A nanobody against a schistosome fatty acid-binding protein

The target was a fatty acid-binding protein from Schistosomatidae, the blood fluke family. The binding site covered a largely hydrophobic helical stretch, along with neighboring loops and strands that carried several charged side chains.

The target sequence: MSSFLGKWKLSETHNFDAVMSKLGVSWPIRQMGNTVTPTVTFTMDGDTMTMLTESTFKNLSVTFKFGEEFDEKTSDGRNVKSVVTKDSESKITQTQKDAKNTTVIVREIVGDTMKTTVTVDDVTAIRNYKRL

The starting binder, a nanobody of 123 residues: EVQLVESGGGLVQPGGSLRLSCAASGFTFSLILMSWVRQAPGKGLEWVATILPKSSITDYVDSVQGRFTISRDNAKKSLYLQMNSLRAEDTAVYYCARIDDEDLFQKPEDLKRGQGTLVTVSS

Modelled complex:
């Protein structure tokens, strides 16, 4: 997990509008989501990981233990059941479920890049981050 | 209580310009994402433009891109829409609206908005 720790900046994004639209995100929020370049900070305290997302639009924090389901209130106010699984020391998968959708977020560290995919049904976005 | 008061509408010829204003009160304006929406005669509400609290990030619907400019003055708690190269299809009642960033599924019809200001583009 040490490869995830630290601060990351969004550097590349593809098809994110399609994912947000699939989730029913309103037009002004999608335009902001397509435009802002957030930072993500991973910290770990024992077996508990915190992922802090910061942007000029909104800050979000998620704290979890791997393999343990938790309740998450998404930025859009949905209550989802989430689990983050450790695929390897450099790859994690987050699954968010509600009544309508399952969202799968895969994050993989490759050198100084955190490769991120967000999938809802048959729609996938790529959002890659660079280490700061 | 939240109040939004639009002004600056009027009758203008095609190709003309107008500047709309919105005075806001009852909330911390500098922290809130703001939008303009409009309703053409006989039509539903549609998005026009949006601006983040730090006014450095703006966006527009395709039909107004390059012609309209949204701006804000956080000290004066005011939102603006500069409309250039106006066309007949821009005729509508224009509303200033605050966007709740905790409700990402807001539709124009659900927004807290002012009374609106009428823009008529006609020769």
């Amino acid at each position: 997990m040490s490869s995830f720790l630290g601060k990351w900046k969004l550097s590349e994004t593809h098809n994110f509008d399609a994912v947000m639209s699939k989730l029913g995100v309103s037009w002004p929020i999608r335009q902001m989501g397509n435009t802002v370049t957030p930072t993500v900070t991973f910290t770990m305290d024992g077996d508990t990981m915190t992922m802090l997302t910061e942007s000029t639009f909104k800050n979000l924090s998620v704290t979890f233990k791997f393999g343990e389901e938790f309740d998450e209130k998404t930025s859009d106010g949905r209550n989802v059941k989430s689990v983050v699984t450790k695929d390897s020391e450099s790859k994690i998968t987050q699954t968010q479920k509600d009544a309508k959708n399952t969202t799968v977020i895969v994050r993989e560290i490759v050198g100084d890049t955190m490769k991120t995919t967000v999938t809802v049904d048959d729609v996938t976005a790529i959002r890659n981050y660079k280490r700061l | 209580e939240v109040q939004l008061v639009e002004s600056g509408g009027g009758l203008v010829q095609p190709g003309g310009s107008l500047r709309l204003s919105c005075a806001a009160s009852g909330f911390t304006f500098s922290l809130i994402l703001m939008s303009w929406v409009r309703q053409a005669p006989g039509k539903g509400l549609e998005w026009v433009a949006t601006i983040l609290p730090k006014s450095s990030i703006t966006d527009y619907v395709d039909s107004v891109q390059g012609r309209f400019t949204i701006s804000r003055d956080n000290a004066k708690k005011s939102l603006y829409l500069q409309m250039n190269s106006l066309r007949a299809e821009d005729t509508a009642v224009y509303y200033c609206a605050r966007i709740d960033d905790e409700d990402l599924f807001q539709k124009p019809e659900d927004l807290k908005r002012g009374q609106g200001t009428l823009v008529t583009v006609s020769s």

Every structure and binding effect described here was computed rather than measured. Residues are numbered sequentially along each chain, not by an antibody scheme. Each variant made one or more swaps in the best nanobody so far, called the baseline. At the start, the binder's framework and its CDR1 and CDR2 loops lay against the helical stretch, while CDR3 also reached the adjoining loops.

The first variant changed three CDR3 residues: Asp101 to Ser, Leu104 to Tyr and Phe105 to Asp. Asp101 had touched target Phe57, with a backbone hydrogen bond to Lys58. Leu104 had lain against target Ile29 and Asp76 and bonded through its backbone to Ser26, while Phe105 covered target Gly24, Val25 and Arg78. The variant was predicted to outperform the start by far. Tyr104 took over the phenylalanine's patch, added target Gly77 and kept the Ser26 bonds, leaving Asp105 at the fringe. Ser101 preserved the old contacts, and binder Glu102 gained a backbone hydrogen bond to target Lys73. No swap could be credited alone, and all three entered the baseline.

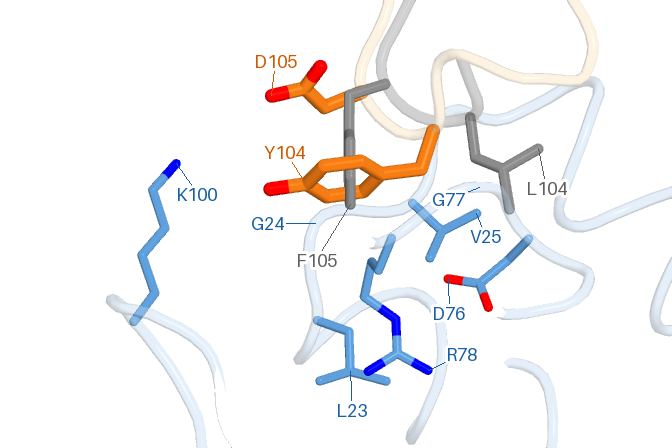
Leu104 to Tyr and Phe105 to Asp near target Gly24, Val25 and Arg78, with old side chains gray, new ones orange and target residues blue. Only one of the repeated predictions is pictured each time, with dashes for its possible hydrogen bonds; the text counts only contacts that most of the models share.

Next came Ser101 to Asn and Glu102 to Leu. Ser101 had contacted target Phe57 and Lys58, while Glu102 formed a salt bridge with Lys58 and both touched and bonded to Lys73. The model suggested far lower affinity. Asn101 kept Phe57 but lost the Lys58 bond, and Leu102 only grazed target Lys73 and Gly77. Leucine cannot pair with a lysine's charge, which probably contributed.

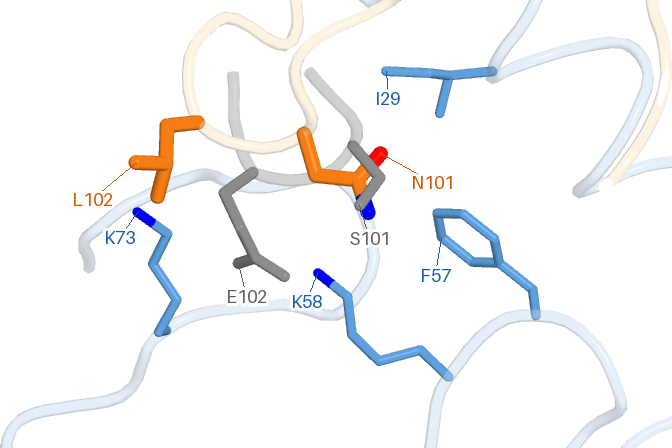
Ser101 to Asn and Glu102 to Leu beside target Phe57, Lys58 and Lys73.

Another variant combined Tyr104 to Gln with Asp105 to Glu. The tyrosine had covered target Gly24, Val25, Gly77 and Arg78, whereas the aspartate hardly reached the target. In the prediction, this looked like a far worse binder. Gln104 kept the bonds to target Ser26 but left both glycines uncovered. New salt bridges, from Glu105 to target Lys100 and from binder Glu102 to target Lys73, apparently could not replace the ring's packing.

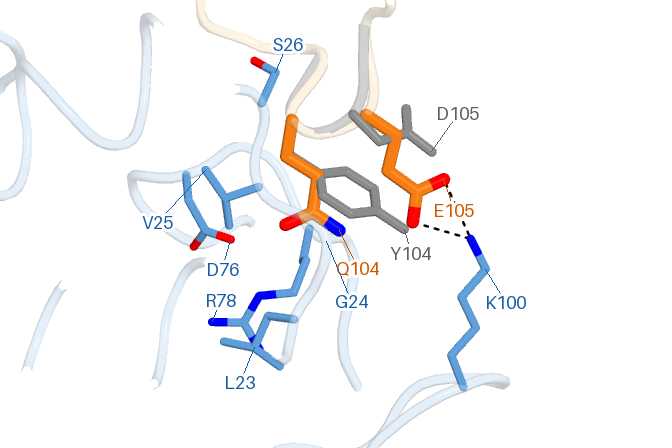
Tyr104 to Gln and Asp105 to Glu near target Val25, Arg78 and Lys100.

Thr50 to Trp and Ile57 to Leu, both in CDR2, were tried with Asp105 to His. Thr50 had rested on target Trp27, Pro28 and Gln31, Ile57 had met target Thr35, and Asp105 was peripheral. Predicted binding was severely impaired. Trp50 added target Met32, Leu57 added Val36, and His105 bonded to the Gly24 backbone. Binder Tyr104 also gained contacts, but CDR3 lost its backbone bonds to target Lys58 and Lys73. The bulky tryptophan may have shifted how the nanobody sat, though its effect was not isolated.

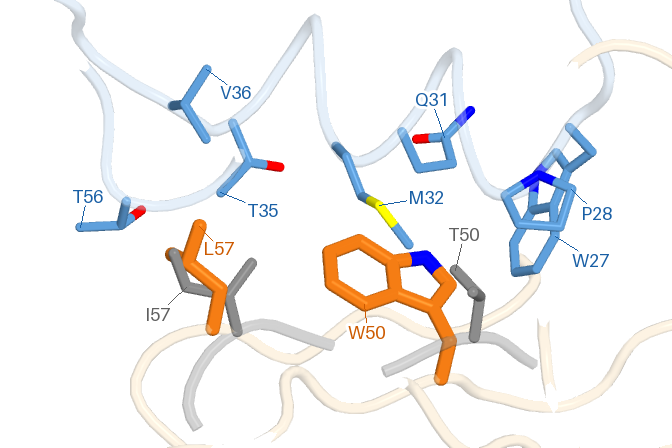
Thr50 to Trp and Ile57 to Leu against target Trp27, Pro28, Met32 and Thr35.

Ile99 to Val was paired with Tyr104 to Asn. Ile99, in CDR3, had leaned on target Pro28, and Tyr104 had spanned the target's glycine-containing patch. The computed effect was a large reduction in binding. Val99 still met Pro28, but Asn104 packed only against target Val25 and kept only part of the bonding to Ser26. The backbone bond to target Lys73 also went. Losing the ring seemed the likelier cause.

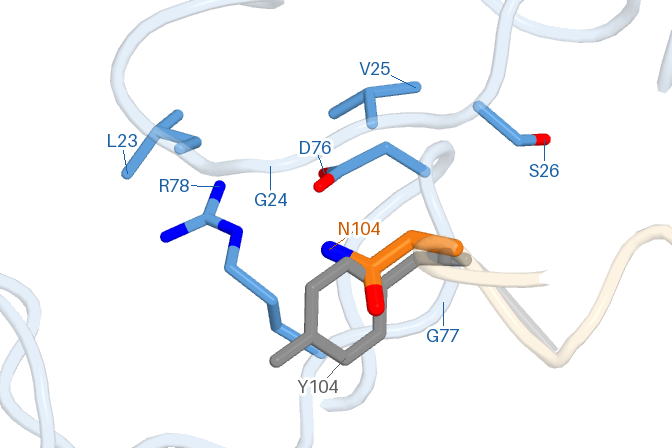
Tyr104 to Asn beside target Gly24, Val25, Gly77 and Arg78.

Ile99 to Tyr, on its own, replaced the same side chain resting on target Pro28. The swap appeared highly detrimental to predicted binding. The nanobody could not be placed reliably, so there were no new contacts to interpret. Possibly the space beside the proline was too small for a tyrosine.

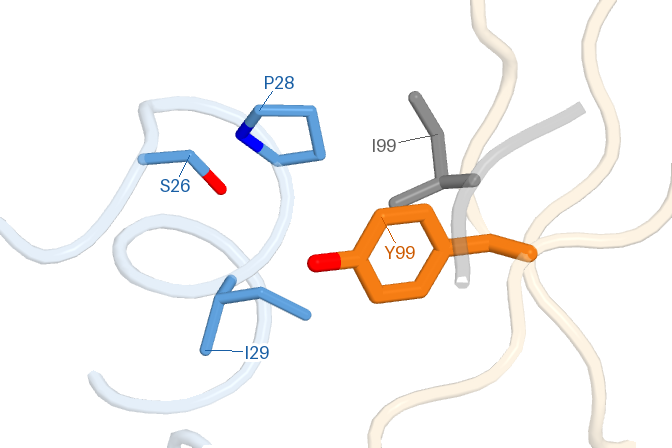
Ile99 to Tyr near target Ser26, Pro28 and Ile29.

The next variant carried Ile57 to Gln, Ser101 to Thr and Asp105 to Asn. Ile57 had touched target Thr35, Ser101 had engaged target Phe57 and Lys58, and Asp105 had skimmed the edge of the site. It was predicted to roughly match the baseline, which stayed in place. The new residues made much the same contacts, and binder Glu102 added a salt bridge to target Lys73. Threonine, small and hydroxyl-bearing like serine, seemed an acceptable substitute.

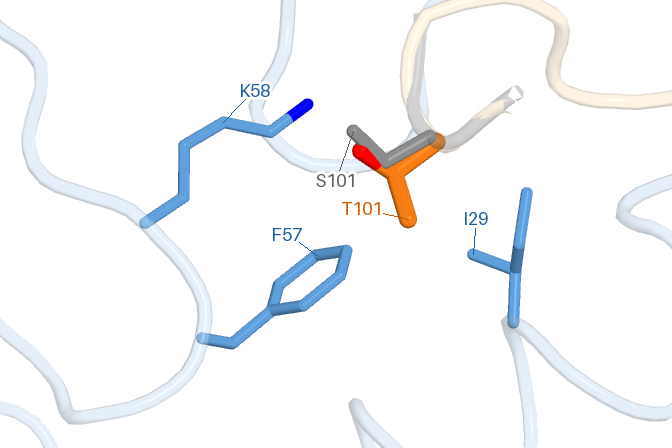
Ser101 to Thr beside target Ile29, Phe57 and Lys58.

Ser35 to Val, in CDR1, came with Glu102 to Asp. Ser35 had scarcely reached target Pro28, while Glu102 held target Lys58 and Lys73. The model suggested higher affinity than before. Val35 now packed against Pro28, as did binder Leu33, and Asp102 kept the glutamate's interactions. A nonpolar partner should suit the proline ring, and a shorter acid has less flexibility to lose on binding, so either could have helped. Both were carried forward.

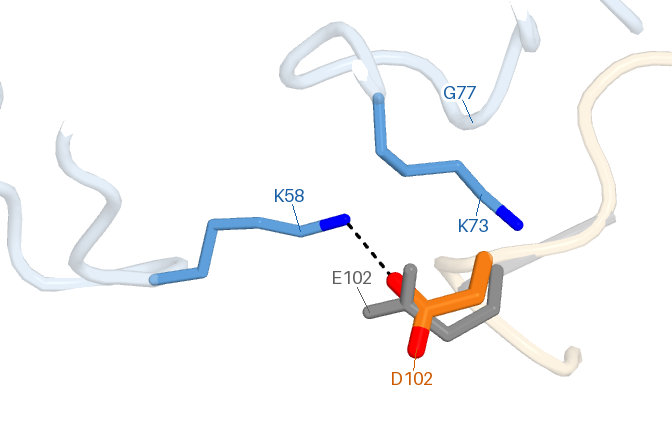
Glu102 to Asp with target Lys58, Lys73 and Gly77.

Asp59 to Leu and Asp105 to Leu followed. Asp59, in CDR2, had lain against target Gln31, and Asp105 had brushed target Gly24 and Ser26. The modelled variant looked like a much worse binder. The leucines packed against Gln31 and Gly24 respectively, but binder Asp102 lost its backbone bond to target Lys73, and Tyr104 lost part of its bonding to target Ser26. Greasy side chains may have been a poor fit for these polar surroundings.

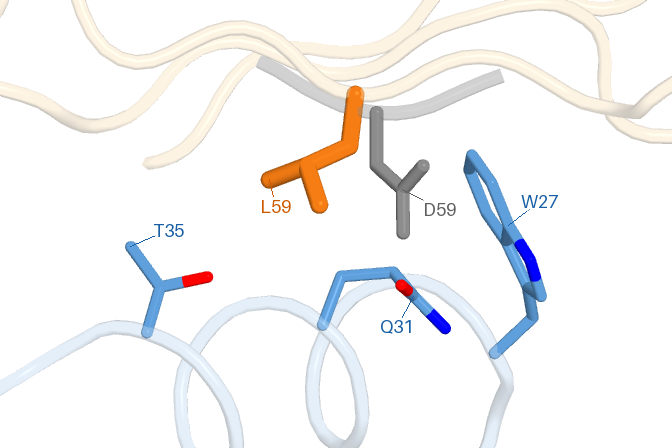
Asp59 to Leu near target Trp27, Gln31 and Thr35.

Asp102 to Thr changed only the residue that engaged target Lys58 and Lys73. In terms of predicted binding, the variant was impaired. Thr102 kept the backbone bond to Lys73 but lost the packing there and the salt bridge to Lys58. That suggested a real role for the negative charge, which aspartate and glutamate both supplied.

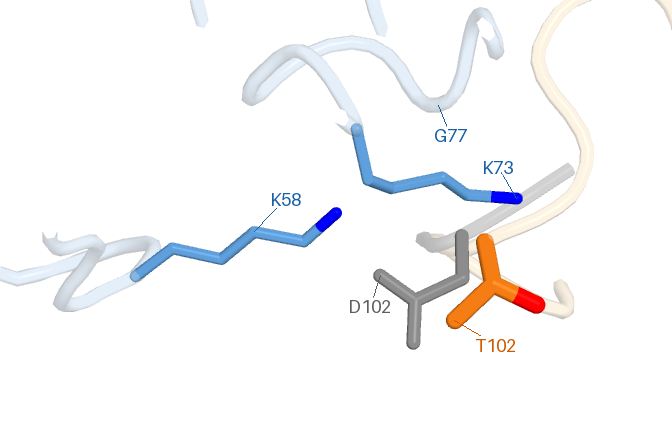
Asp102 to Thr with target Lys58, Lys73 and Gly77.

Leu52 to Asn altered a CDR2 residue that had rested on target Met32. Its predicted effect was to improve binding, and it joined the baseline. Asn52 still touched Met32, and binder Thr50 and Ile57 now did too. Binder Tyr104 gained a hydrogen bond to target Lys100, while Leu33 slipped off target Pro28. The slightly smaller side chain may have let CDR2 settle more closely around the methionine.

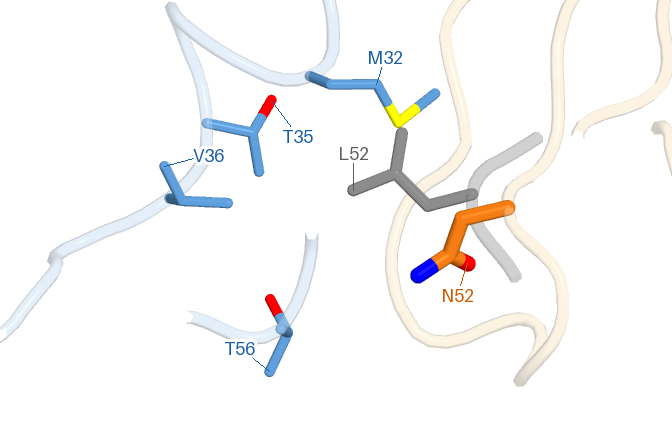
Leu52 to Asn among target Met32, Thr35, Val36 and Thr56.

Tyr104 to Asn was then combined with Asp105 to Gly. Tyr104 had covered its patch and bonded to target Ser26 and Lys100, while Asp105 made only glancing contact. The pair was predicted to underperform the baseline. Asn104 bonded to target Asp76 and touched Gly77 and Arg78, but let go of Gly24, Val25, Ser26 and Lys100. Gly105 stayed marginal. Asparagine seemed too small to span the patch.

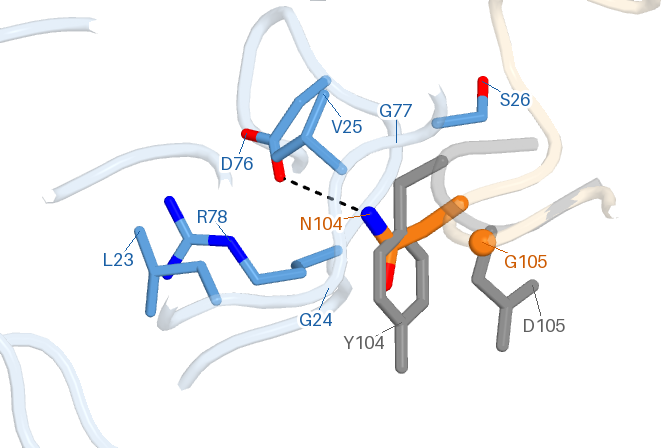
Tyr104 to Asn and Asp105 to Gly near target Val25, Ser26, Asp76 and Arg78.

Ile51 to Lys replaced a CDR2 residue that had only grazed target Met32. The model suggested lower affinity. Lys51 found no lasting partner on the target. Nearby, binder Asn52 and Ser55 picked up target Thr56 and Leu33 regained target Pro28, while Thr50 lost target Met32. These mixed changes did not explain the result, though the isoleucine may have supported the loop's shape.

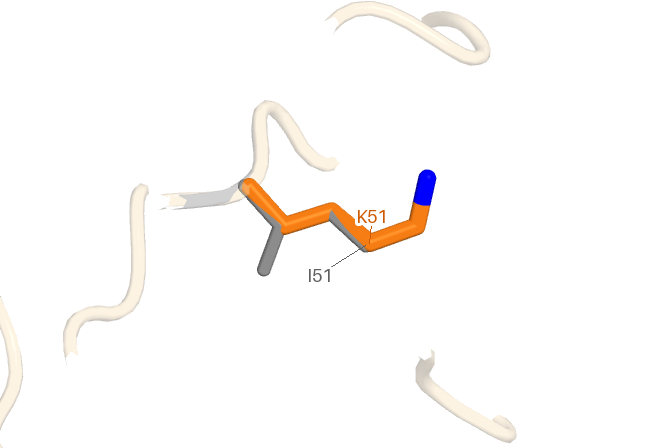
Ile51 to Lys, with no target residue close enough to be drawn.

Thr50 to Ala, Ser101 to Val and Tyr104 to His came together. Thr50 had contacted target Trp27, Pro28, Gln31 and Met32, Ser101 had met target Phe57 and Lys58, and Tyr104 had filled its usual patch. Computationally, this looked like a far worse binder. Ala50 hardly reached the helix, and binder Val61 lost target Trp27. Val101 lacked the Lys58 bond, while His104 bonded to the backbone of target Leu23 but gave up Ser26, Gly77 and Lys100. Any of these losses could have mattered.

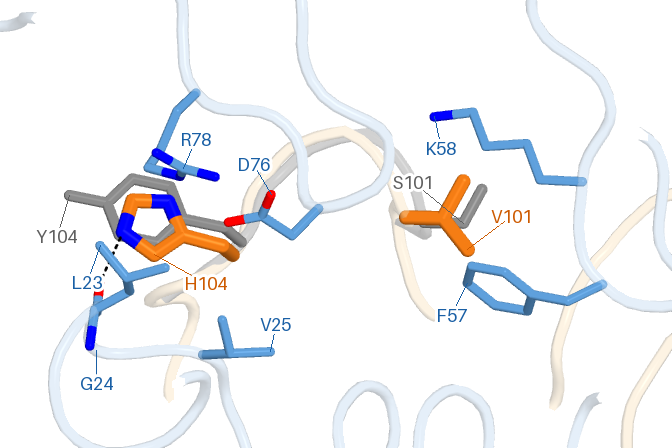
Tyr104 to His and Ser101 to Val with target Leu23, Val25, Phe57 and Lys58.

Another variant joined Ser101 to Gln with Tyr104 to Asn, changing the residues at target Phe57 and Lys58 and over the target glycines. Predicted binding was greatly impaired. Gln101 retained the serine's contacts. Asn104 touched target Val25 and bonded to Asp76 and the Ser26 backbone, but lost both glycines, Arg78 and Lys100. Binder Asp102 also lost its bond to target Lys73. The missing ring was again a likely factor, perhaps compounded by the longer side chain at 101.

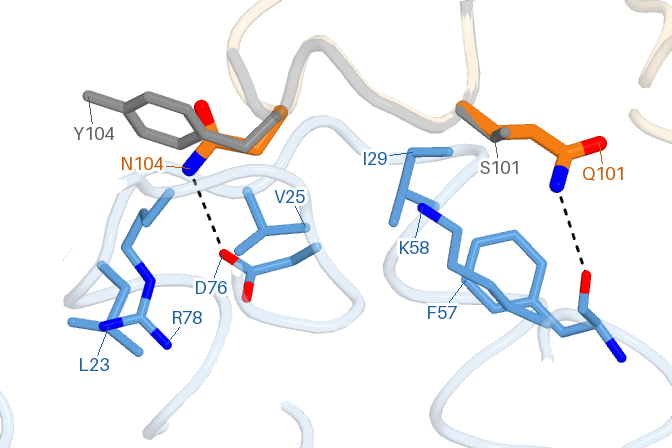
Tyr104 to Asn and Ser101 to Gln near target Val25, Phe57, Lys58 and Asp76.

Tyr104 to Gln was also made alone, at the residue covering target Gly24, Val25, Gly77 and Arg78. It appeared detrimental to computed binding. Gln104 touched target Val25, Asp76 and Arg78 and preserved the Ser26 bonds, but lost the glycines and the Lys100 bond. With the backbone bonds intact, the difference pointed to the tyrosine side chain itself. Glycines leave the main chain exposed, offering a surface on which a flat ring can lie.

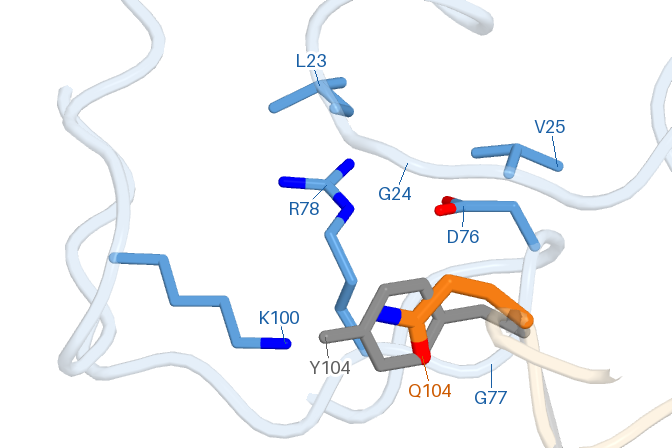
Tyr104 to Gln beside target Gly24, Val25, Gly77, Arg78 and Lys100.

Ile57 to Asn was tried with Asp103 to Tyr and Gln106 to Met. Ile57 had packed against target Met32, Thr35 and Thr56, while the two CDR3 residues only brushed the area around target Ile29. The variant was predicted to fall far short of the baseline. No dependable arrangement of the complex emerged, so contacts could not show which swap was responsible.

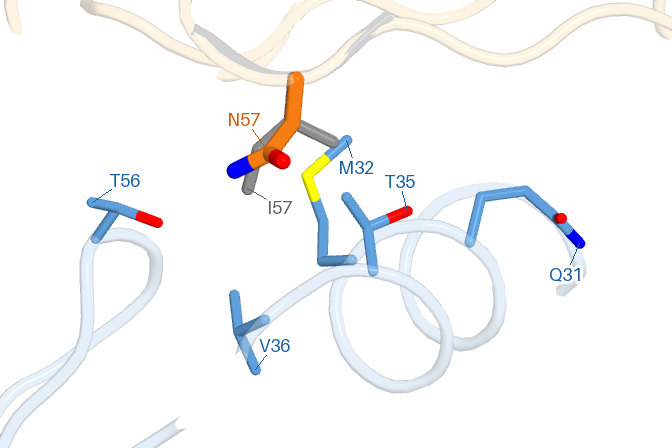
Ile57 to Asn, laid onto the earlier design's pose, near target Met32, Thr35 and Thr56.

The best design overall therefore carried Ser35 to Val, Leu52 to Asn, Asp101 to Ser, Glu102 to Asp, Leu104 to Tyr and Phe105 to Asp. It was predicted to bind far better than the start, with a confidently modelled interface.

Its sequence: EVQLVESGGGLVQPGGSLRLSCAASGFTFSLILMVWVRQAPGKGLEWVATINPKSSITDYVDSVQGRFTISRDNAKKSLYLQMNSLRAEDTAVYYCARIDSDDYDQKPEDLKRGQGTLVTVSS

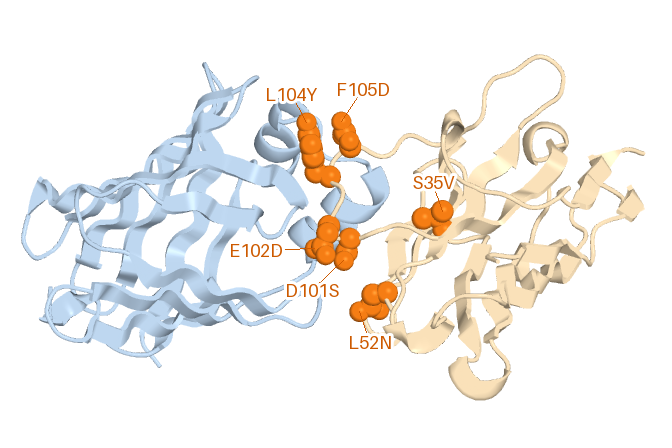
The whole final complex, with the target pale blue, the binder pale orange and side chains that differ from the start as orange spheres.

Against this target, the predictions favored a CDR3 with tyrosine at 104, lying across target Gly24, Val25, Gly77 and Arg78 while its backbone bonded to Ser26. They also favored an acid at binder position 102, facing target Lys58 and Lys73, and a small hydroxyl-bearing residue at 101, beside target Phe57. Along the helix, binder Trp47 and Val61 met target Trp27, Val35 and Ile99 met target Pro28, and Leu33, Thr50, Asn52 and Ile57 gathered around target Met32.

The predictions argued against replacing the binder's Tyr104, removing the charge at 102, or putting tyrosine at 99 or lysine at 51. Less certainly, because the swaps came in groups, they disfavored very large or very small residues at 50 and leucines at 59 and 105. New contacts elsewhere generally did not raise predicted binding when they came at the cost of CDR3's packing and backbone hydrogen bonds.